# Tuning a nanobody against a DUF5678 protein

The target is a small protein from the Parcubacteria group of bacteria, containing a DUF5678 domain of unknown function.

Target sequence, possibly one domain of the full protein: MSEKFIGKNIKLSLEFDRYLSKHPDTFKKIPKGACVVITVKGDDAFNRQSKILVDKTRTKTRKCIEARKEGSRWILQPSAV

The site is largely helical, with a short strand alongside, and mixes hydrophobic and charged side chains. The binder is a nanobody of 119 residues, numbered sequentially rather than by an antibody scheme.

Starting nanobody: QVKLQESGGGLVQPGESLTLSCAVSVRISSFNAMGWYRQAPGKQREMVASIILDSETLYLDSVKGRFTVSRDNTKNTVKLQMNSLKPEDTAIYYCNALSLDGGIRDTYWGQGTQVTVSS

Predicted structure:
């Protein structure tokens, strides 16, 4: 796993945390203890690597939610995993 | 069990300084980022400062040059040095930690410490 991917994922996760602090209605939609995977609209390479890592982390019975960055907005949607 | 405990809050005059400290029940090297958020009455919580891994820092624009975030792996603490405090810095300050394991993010929060700068 590249340092570039790890660094980007950390920064996006911090950006998502800042977004949630300003959008309590979005925060309410995330179940407690839910697995959250970060993706970015238009970045297929990042999205593929992010989803591969979640699959390997063995989230068999846990519900995971995709947090997808689309410009300045974040969209929550069910994850395949 | 990850526990974060803030200390160092209090009442100060404008222009004075405070140092906030966050004690962590696990090694802080296990987190990808740590930092501080604040929430003033009637306002939304906002990020104040973050330290990513062990060196890169991010700051809210209104605190740049006045606040410094740092981590001490030996004492297992994260600190926020707050200089030149202003009434608008009045808020509850929360310590925050981010773990990213296999693409899955987990976040941890302290209970908060009150900082009041008299107007």
């Amino acid at each position: 796993m590249s340092e570039k991917f790890i660094g980007k994922n950390i920064k996006l996760s911090l950006e998502f945390d800042r977004y949630l602090s300003k959008h309590p209605d979005t925060f309410k939609k995330i179940p407690k203890g839910a697995c959250v995977v970060i993706t970015v609209k238009g970045d297929d390479a990042f999205n593929r690597q992010s989803k591969i890592l979640v699959d390997k982390t063995r989230t068999k019975t846990r519900k995971c939610i995709e947090a997808r960055k689309e410009g300045s907005r974040w969209i929550l949607q069910p994850s395949a995993v | 069990q990850v526990k974060l405990q803030e200390s160092g809050g209090g009442l100060v005059q404008p222009g004075e300084s405070l140092t906030l400290s966050c004690a962590v029940s696990v090694r802080i090297s296990s987190f990808n980022a740590m930092g501080w958020y604040r929430q003033a009455p009637g306002k939304q919580r906002e990020m104040v400062a973050s330290i990513i891994l062990d060196s890169e820092t991010l700051y809210l624009d209104s605190v740049k040059g006045r606040f410094t975030v740092s981590r001490d792996n030996t004492k297992n603490t994260v600190k926020l040095q707050m200089n030149s405090l202003k009434p608008e810095d009045t808020a509850i300050y929360y310590c925050n930690a981010l773990s990213l394991d296999g693409g899955i993010r987990d976040t941890y929060w302290g209970q908060g410490t009150q900082v009041t700068v008299s107007s």

At the outset, the nanobody's Asn32 and Ala33 (CDR1), Ile52 and Leu53 (CDR2), and Leu98 and Leu100 (CDR3) gather around target Ile10 and Leu14. Further along CDR3, Ile104 and Arg105 reach the target's strand.

Every structure and binding effect here is a model's plausible estimate, not a measurement. Each variant is built on the running best and compared with it. All substitutions are in the nanobody, and target residues are always labelled as such.

## Variant 1

The pair p.Leu53Pro + p.Gly102Tyr is predicted to be strongly deleterious. In the starting design, Leu53 rests against target Ile10, and the backbone of Gly102 hydrogen-bonds to target Thr57. The model cannot place the variant reliably, so its contacts are unknown. Proline restricts the backbone and tyrosine needs far more room than glycine, and either could upset its loop.

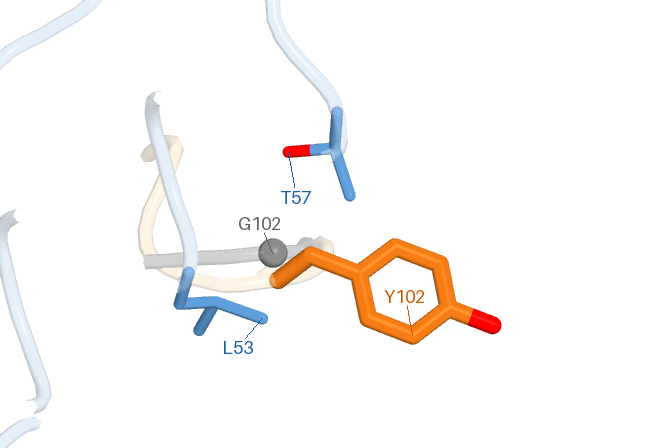
The p.Gly102Tyr substitution near target Leu53 and Thr57, with the old side chain in gray, the new one in orange and target residues in blue. These views use one predicted model apiece and draw its polar contacts as dashes; the discussion ignores those that don't recur across predictions.

## Variant 2

With p.Asn32Arg + p.Leu98Gln, the nanobody is much less likely to bind, by the model. Asn32 originally meets target Ile10, while Leu98 covers target Ser13 and Leu14. No dependable arrangement emerges afterwards. A charged arginine and a polar glutamine are probably poor partners for this greasy patch, since both are costly to strip of water.

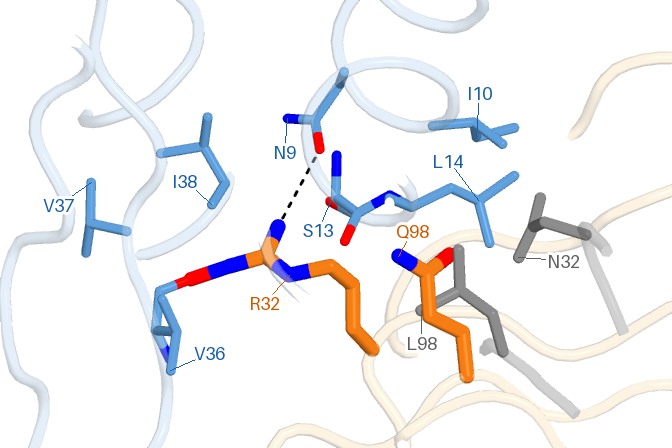
The p.Asn32Arg + p.Leu98Gln substitutions around target Ile10, Ser13 and Leu14.

## Variant 3

On its own, p.Gly102Gln makes the modelled interaction weaker. Where glycine offered a backbone hydrogen bond to target Thr57, the glutamine version has no trustworthy placement. This CDR3 position may depend on glycine's small size or its freedom to adopt unusual backbone angles.

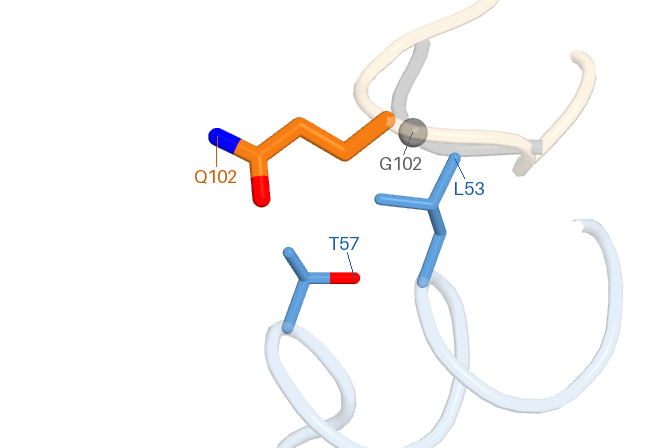
The p.Gly102Gln substitution beside target Leu53 and Thr57.

## Variant 4

The combination p.Leu58Phe + p.Arg105Phe is predicted to destabilize the complex severely. Leu58, in CDR2, only grazes target Leu14 and Arg18. Arg105 does much more: it lies against target Phe16 and Val36, forms a salt bridge with target Asp17, and pairs its backbone with target Val36. The variant's structure is uncertain, but phenylalanine cannot supply that salt bridge, making position 105 the likelier cause.

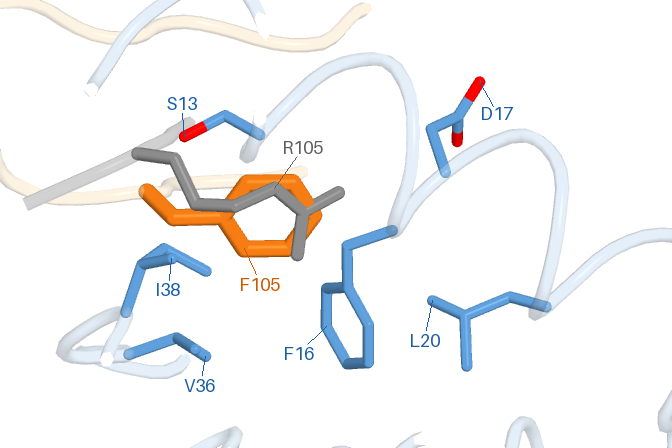
The p.Arg105Phe substitution among target Phe16, Asp17, Val36 and Ile38.

## Variant 5

With p.Leu53Arg + p.Gly103Ala, the modelled interaction gets much stronger. Position 53 trades its contact with target Ile10 for a salt bridge to target Glu3, and Leu98 now reaches target Ile10. In CDR3, Gly103 only skimmed the surface, whereas alanine's methyl group nestles against target Phe5, Ser50 and Leu53.

Gly102 loses its hydrogen bond to target Thr57, and Ile104 its contact with target Val54. The new charge pair and the filled hollow plausibly outweigh those losses, though their shares cannot be separated. Both substitutions enter the running best.

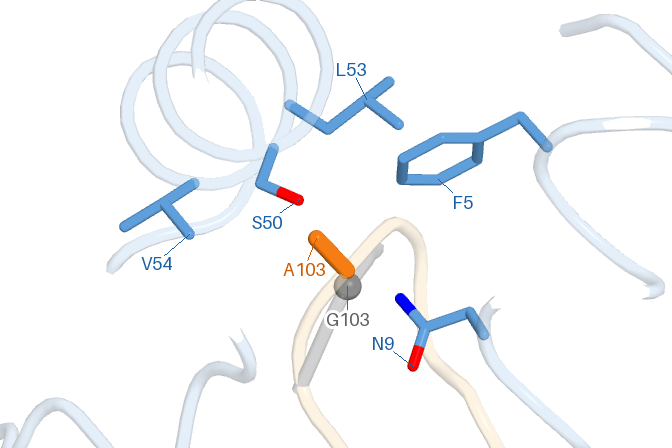
The p.Gly103Ala substitution among target Phe5, Ser50 and Leu53.

## Variant 6

The pair p.Leu58Val + p.Leu100Tyr leaves the nanobody far less likely to bind, by the model. Leu58 is peripheral, while Leu100 lies against target Asn9 and Ile10. The model settles on no clear complex. Tyrosine's rigid ring may be too bulky against the helix, although valine could also contribute.

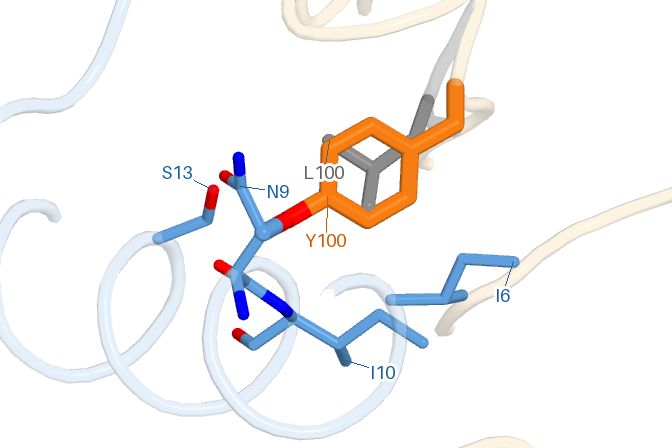
The p.Leu100Tyr substitution near target Asn9 and Ile10.

## Variant 7

Introducing p.Asn32Leu + p.Arg53Leu is predicted to be highly deleterious. Leu32 touches target Ile10, as asparagine did, and the restored Leu53 returns to that residue, giving up the salt bridge to target Glu3. Ile104 regains target Val54, but Ala33 and Leu98 lose target Leu14, and Ile52 loses target Lys11. Crowding leucines around one hydrophobic residue seems a poor exchange for a charge pair and broader coverage.

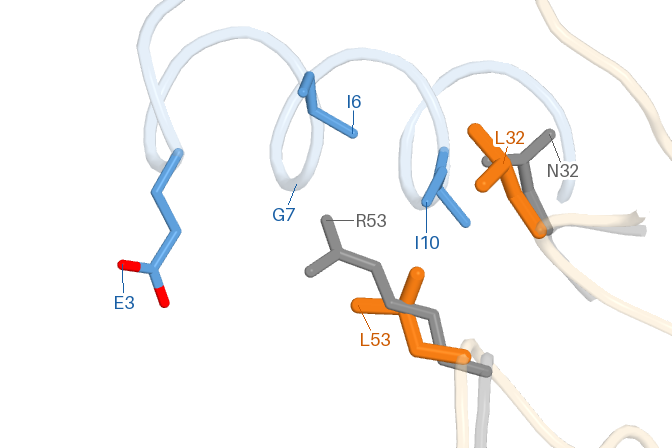
The p.Asn32Leu + p.Arg53Leu substitutions near target Glu3 and Ile10.

## Variant 8

With p.Asp101Leu + p.Thr107Arg, both in CDR3, the modelled interaction weakens sharply. Beforehand, Asp101 just brushes target Thr57, and Thr107 just brushes target Asp17. Arginine near that aspartate looks attractive on paper, but the variant yields no reliable binding geometry. Such faint original contacts do not explain the drop.

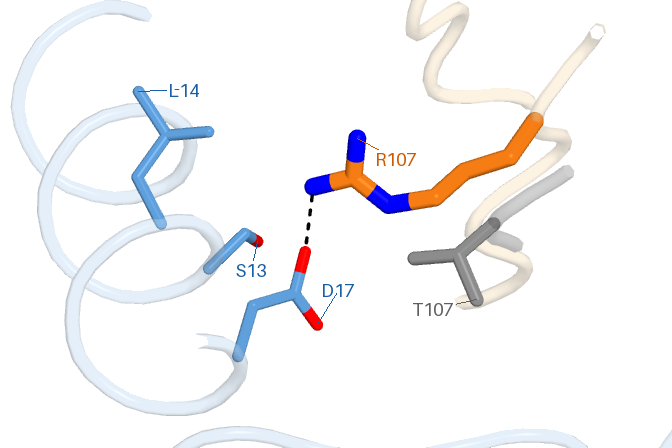
The p.Thr107Arg substitution near target Ser13, Leu14 and Asp17.

## Variant 9

Together, p.Leu58Ile + p.Asn96Ser are predicted to stabilize the complex. Neither new residue does much directly. Ile58 keeps a glancing contact with target Leu14, and Ser96, in CDR3, gives up asparagine's faint touch on target Asp17.

The gains appear elsewhere: Thr107 now presses against target Asp17 and hydrogen-bonds to it, and Arg105 adds a hydrogen bond to the backbone of target Ser13. The smaller serine may let CDR3 settle closer, though neither substitution is tested alone. Both are carried forward.

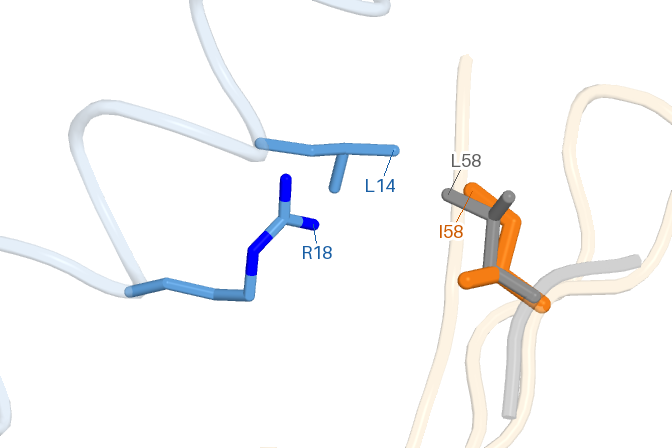
The p.Leu58Ile substitution beside target Leu14 and Arg18.

## Variant 10

The model makes p.Ile58Val + p.Leu98Met much less likely to bind. Position 58 shifts its light touch from target Leu14 to target Arg18. Leu98 spanned target Ile10, Ser13 and Leu14, but methionine keeps only the first, and Ala33 also loses target Leu14.

In the framework, Tyr37 gains a hydrogen bond to target Asp17, while Gln44 loses one to the backbone of target Lys22. Poorer coverage of target Leu14 is a plausible reason for the decline.

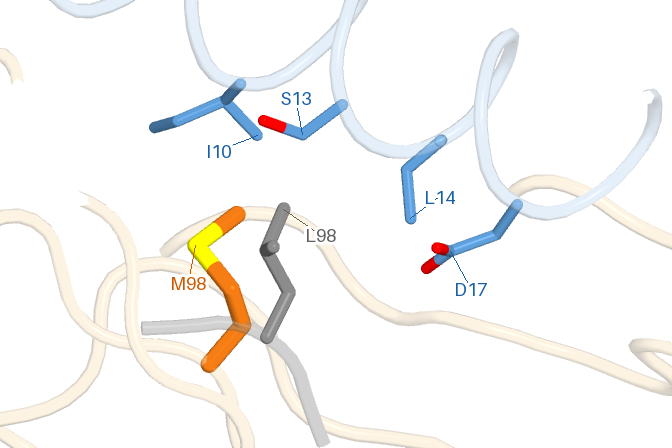
The p.Leu98Met substitution facing target Ile10, Ser13 and Leu14.

## Variant 11

The pair p.Ser96Asn + p.Asp101Asn is predicted to be deleterious. Position 96 has no persistent target contact either way, and Asn101 skims target Thr57 as aspartate did. However, Arg105 loses its hydrogen bond to the backbone of target Ser13, and framework Tyr37 and Arg45 leave target Ser21. This fits an indirect role for Ser96, although removing the charge at 101 could matter too.

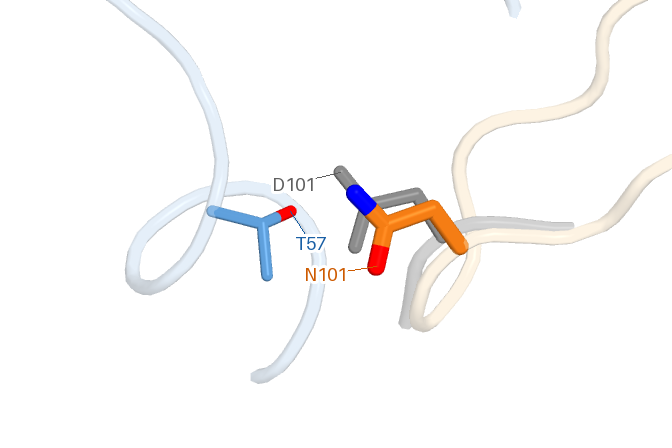
The p.Asp101Asn substitution next to target Thr57.

## Variant 12

Making p.Leu98Ile + p.Asp106Asn is predicted to destabilize the complex greatly. Like methionine, Ile98 holds target Ile10 but loses target Ser13 and Leu14. Position 106 swaps a marginal contact with target Ala34 for one with target Arg62.

The nanobody shifts on the surface, with Ala33 moving from target Leu14 to target Ile10 and Gln44 changing its hydrogen-bond partner. Isoleucine branches closer to the backbone than leucine, which suggests that shape matters at 98 as well as hydrophobicity.

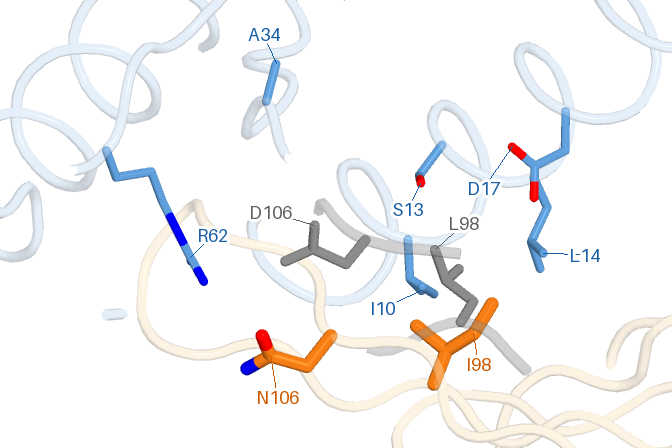
The p.Leu98Ile + p.Asp106Asn substitutions with target Ile10, Ser13, Leu14, Ala34 and Arg62.

## Variant 13

The single substitution p.Asp106Trp is predicted to be neutral. Aspartate hardly reaches target Ala34, whereas tryptophan spreads over target Gly33, Ala34 and Cys35. This part of CDR3 appears to have room for a large ring, but extra contact brings no clear predicted benefit. The running best keeps Asp106.

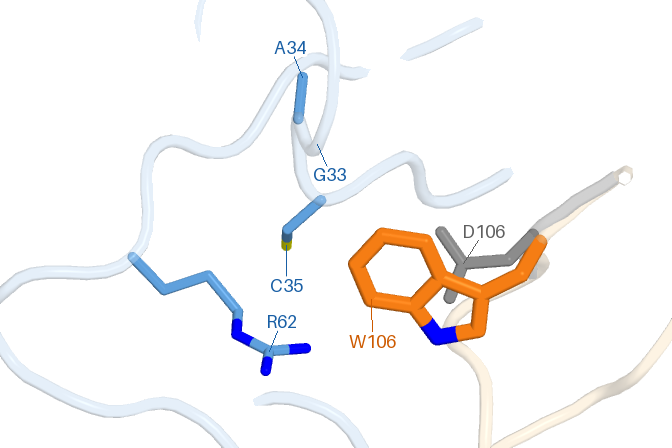
The p.Asp106Trp substitution alongside target Gly33, Ala34 and Cys35.

## Variant 14

With p.Ser50Asp, the modelled interaction gets stronger. The nanobody's Ser50, in CDR2, makes only slight contact with target Leu14. Aspartate sits firmly against it and forms a salt bridge with target Arg18, while Tyr37 gains a hydrogen bond to that arginine's backbone.

As the only change, Asp50 earns the credit, probably because a short acidic side chain can answer the positive charge without disturbing the nearby packing. It joins the running best.

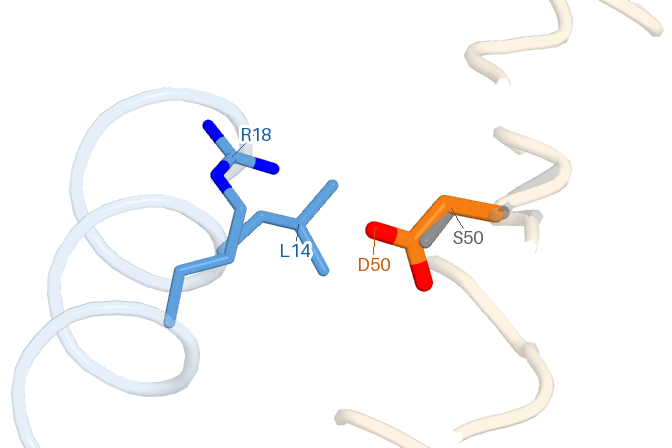
The p.Ser50Asp substitution beside target Leu14 and Arg18.

## Variant 15

By the model, p.Gly102Ser makes the nanobody less likely to bind. In the running best, Gly102 lightly brushes target Met1, Phe5 and Leu53. Serine makes closer contact with target Thr57, but Arg105 loses its hydrogen bond to the backbone of target Ser13. Even a small side chain here seems to alter how the rest of CDR3 sits.

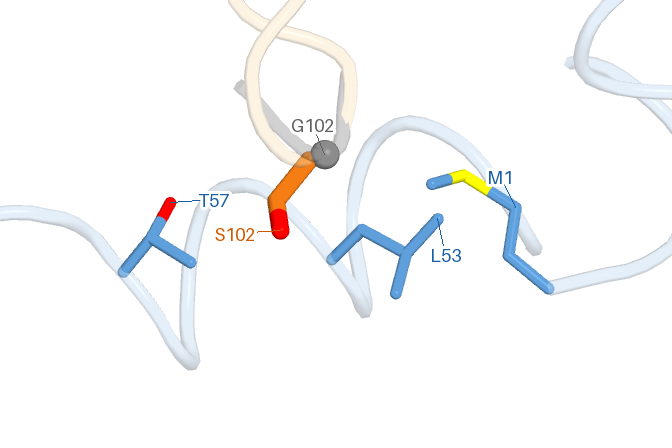
The p.Gly102Ser substitution near target Met1, Leu53 and Thr57.

## Variant 16

The combination p.Ala33Val + p.Leu100Tyr is predicted to be severely deleterious. Ala33 normally fits against target Leu14 and Leu100 against target Asn9, but the variant cannot be positioned with any certainty. Both substitutions add bulk where the surfaces already meet. Tyr100 also features in the large drop of variant 6, which casts suspicion on it without isolating it.

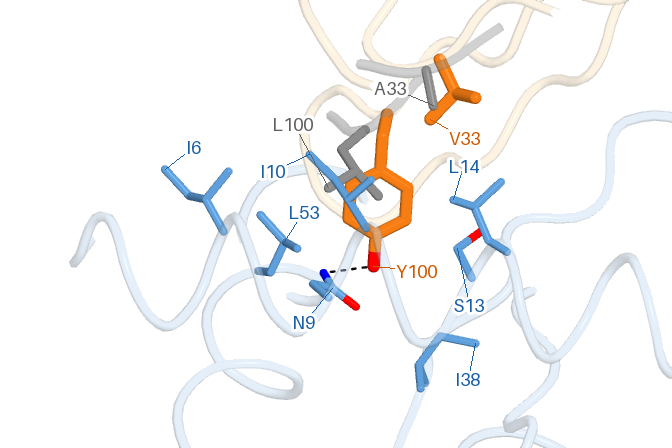
The p.Ala33Val + p.Leu100Tyr substitutions around target Asn9, Ile10 and Leu14.

## Variant 17

With p.Ala33Phe + p.Arg105Tyr, the modelled interaction becomes far weaker. Ala33 had been snug against target Leu14. Arg105 had been touching target Ser13, Val36 and Ile38, hydrogen-bonding to the target's backbone and pairing with target Asp17. No credible complex remains to inspect. Phenylalanine may overfill position 33, and tyrosine, like phenylalanine earlier, lacks the positive charge at 105.

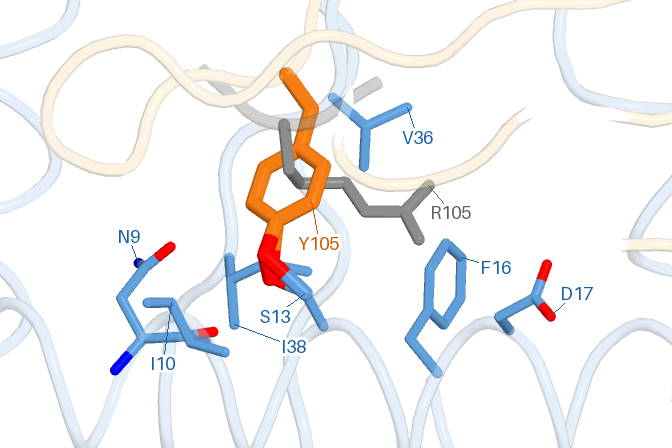
The p.Arg105Tyr substitution among target Ser13, Asp17, Val36 and Ile38.

## Variant 18

The pair p.Glu56Ser + p.Ile104Leu is predicted to destabilize the complex. Glu56, in CDR2, forms a salt bridge with target Lys11, which the short, uncharged serine cannot replace. Leu104 keeps isoleucine's contact with target Cys35 and adds target Val54, but Ile52 loses target Lys11 and Ala103 loses target Phe5. The missing salt bridge is a reasonable explanation, though leucine may also nudge its neighbor out of place.

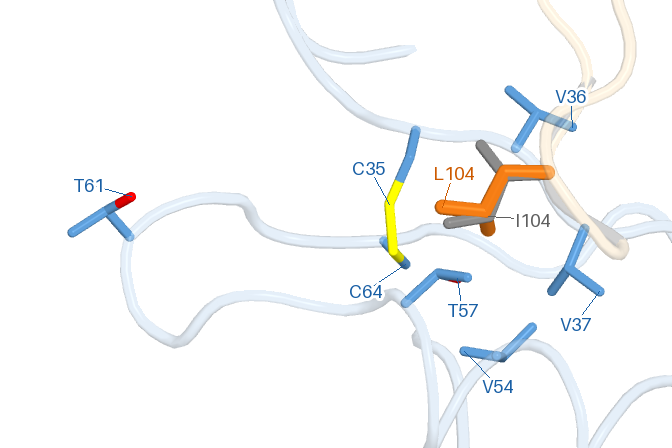
The p.Ile104Leu substitution near target Cys35, Val36 and Val54.

## Variant 19

Combining p.Arg53Asn + p.Gly102Ala lowers the modelled likelihood of binding. Asn53 has no lasting target contact, so the salt bridge to target Glu3 disappears. Ala102 replaces glycine's light contacts by leaning on target Thr57, and Arg105 again loses its hydrogen bond to the backbone of target Ser13. That echoes Ser102, so both substitutions may carry a cost.

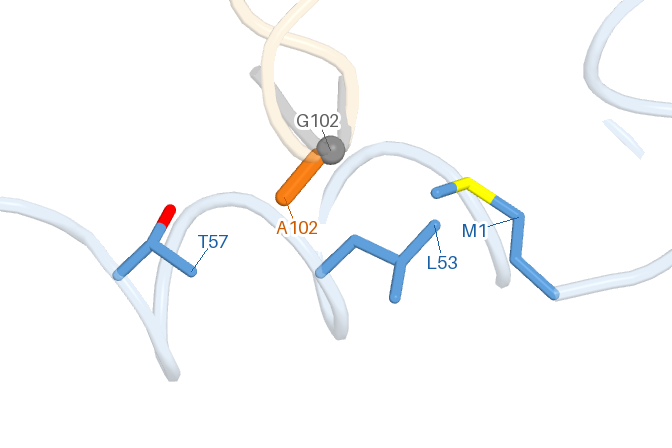
The p.Gly102Ala substitution near target Met1, Leu53 and Thr57.

## The overall best design

Variant 14 is the best overall, carrying p.Ser50Asp + p.Leu53Arg + p.Leu58Ile + p.Asn96Ser + p.Gly103Ala. The model is confident in its interface and rates it much more likely to bind than the starting nanobody.

Final nanobody: QVKLQESGGGLVQPGESLTLSCAVSVRISSFNAMGWYRQAPGKQREMVADIIRDSETIYLDSVKGRFTVSRDNTKNTVKLQMNSLKPEDTAIYYCSALSLDGAIRDTYWGQGTQVTVSS

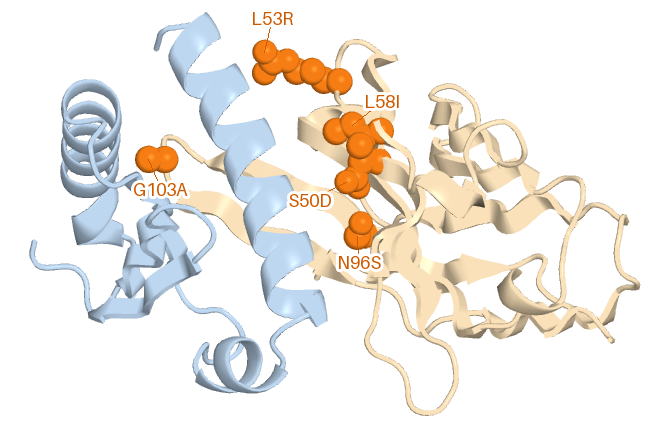
The whole final complex, with the target in pale blue, the nanobody in pale orange and side chains that differ from the start as orange spheres.

## What this target wants from a binder

The predictions favor a closely fitted hydrophobic center flanked by complementary charges. Target Ile10 and Leu14 form that center, covered by the nanobody's small Ala33 and aliphatic Ile52 and Leu98, with Asn32 and Leu100 alongside. Around it, the nanobody's Arg53 pairs with target Glu3, Glu56 with target Lys11, Asp50 with target Arg18, and Arg105 with target Asp17. Of these, only Asp50 is tested in isolation.

In CDR3, the model prefers glycine at 102, with a methyl group at 103 facing target Phe5, Ser50 and Leu53. Ile104 and Arg105 hold the target's strand, and Thr107 offers a hydroxyl to target Asp17. Ser96 and Ile58 are favored as a pair, apparently indirectly. Framework Tyr37, Gln44, Arg45 and Met47 extend the interface along the helix toward target Lys22.

The predictions argue against adding a side chain at 102. With less certainty, since the evidence comes from paired substitutions, they also disfavor extra bulk at 33 or 100, replacing Leu98 even conservatively, and removing a salt bridge. Added contact alone is not enough: tryptophan at 106 covers more of the target with no clear predicted gain.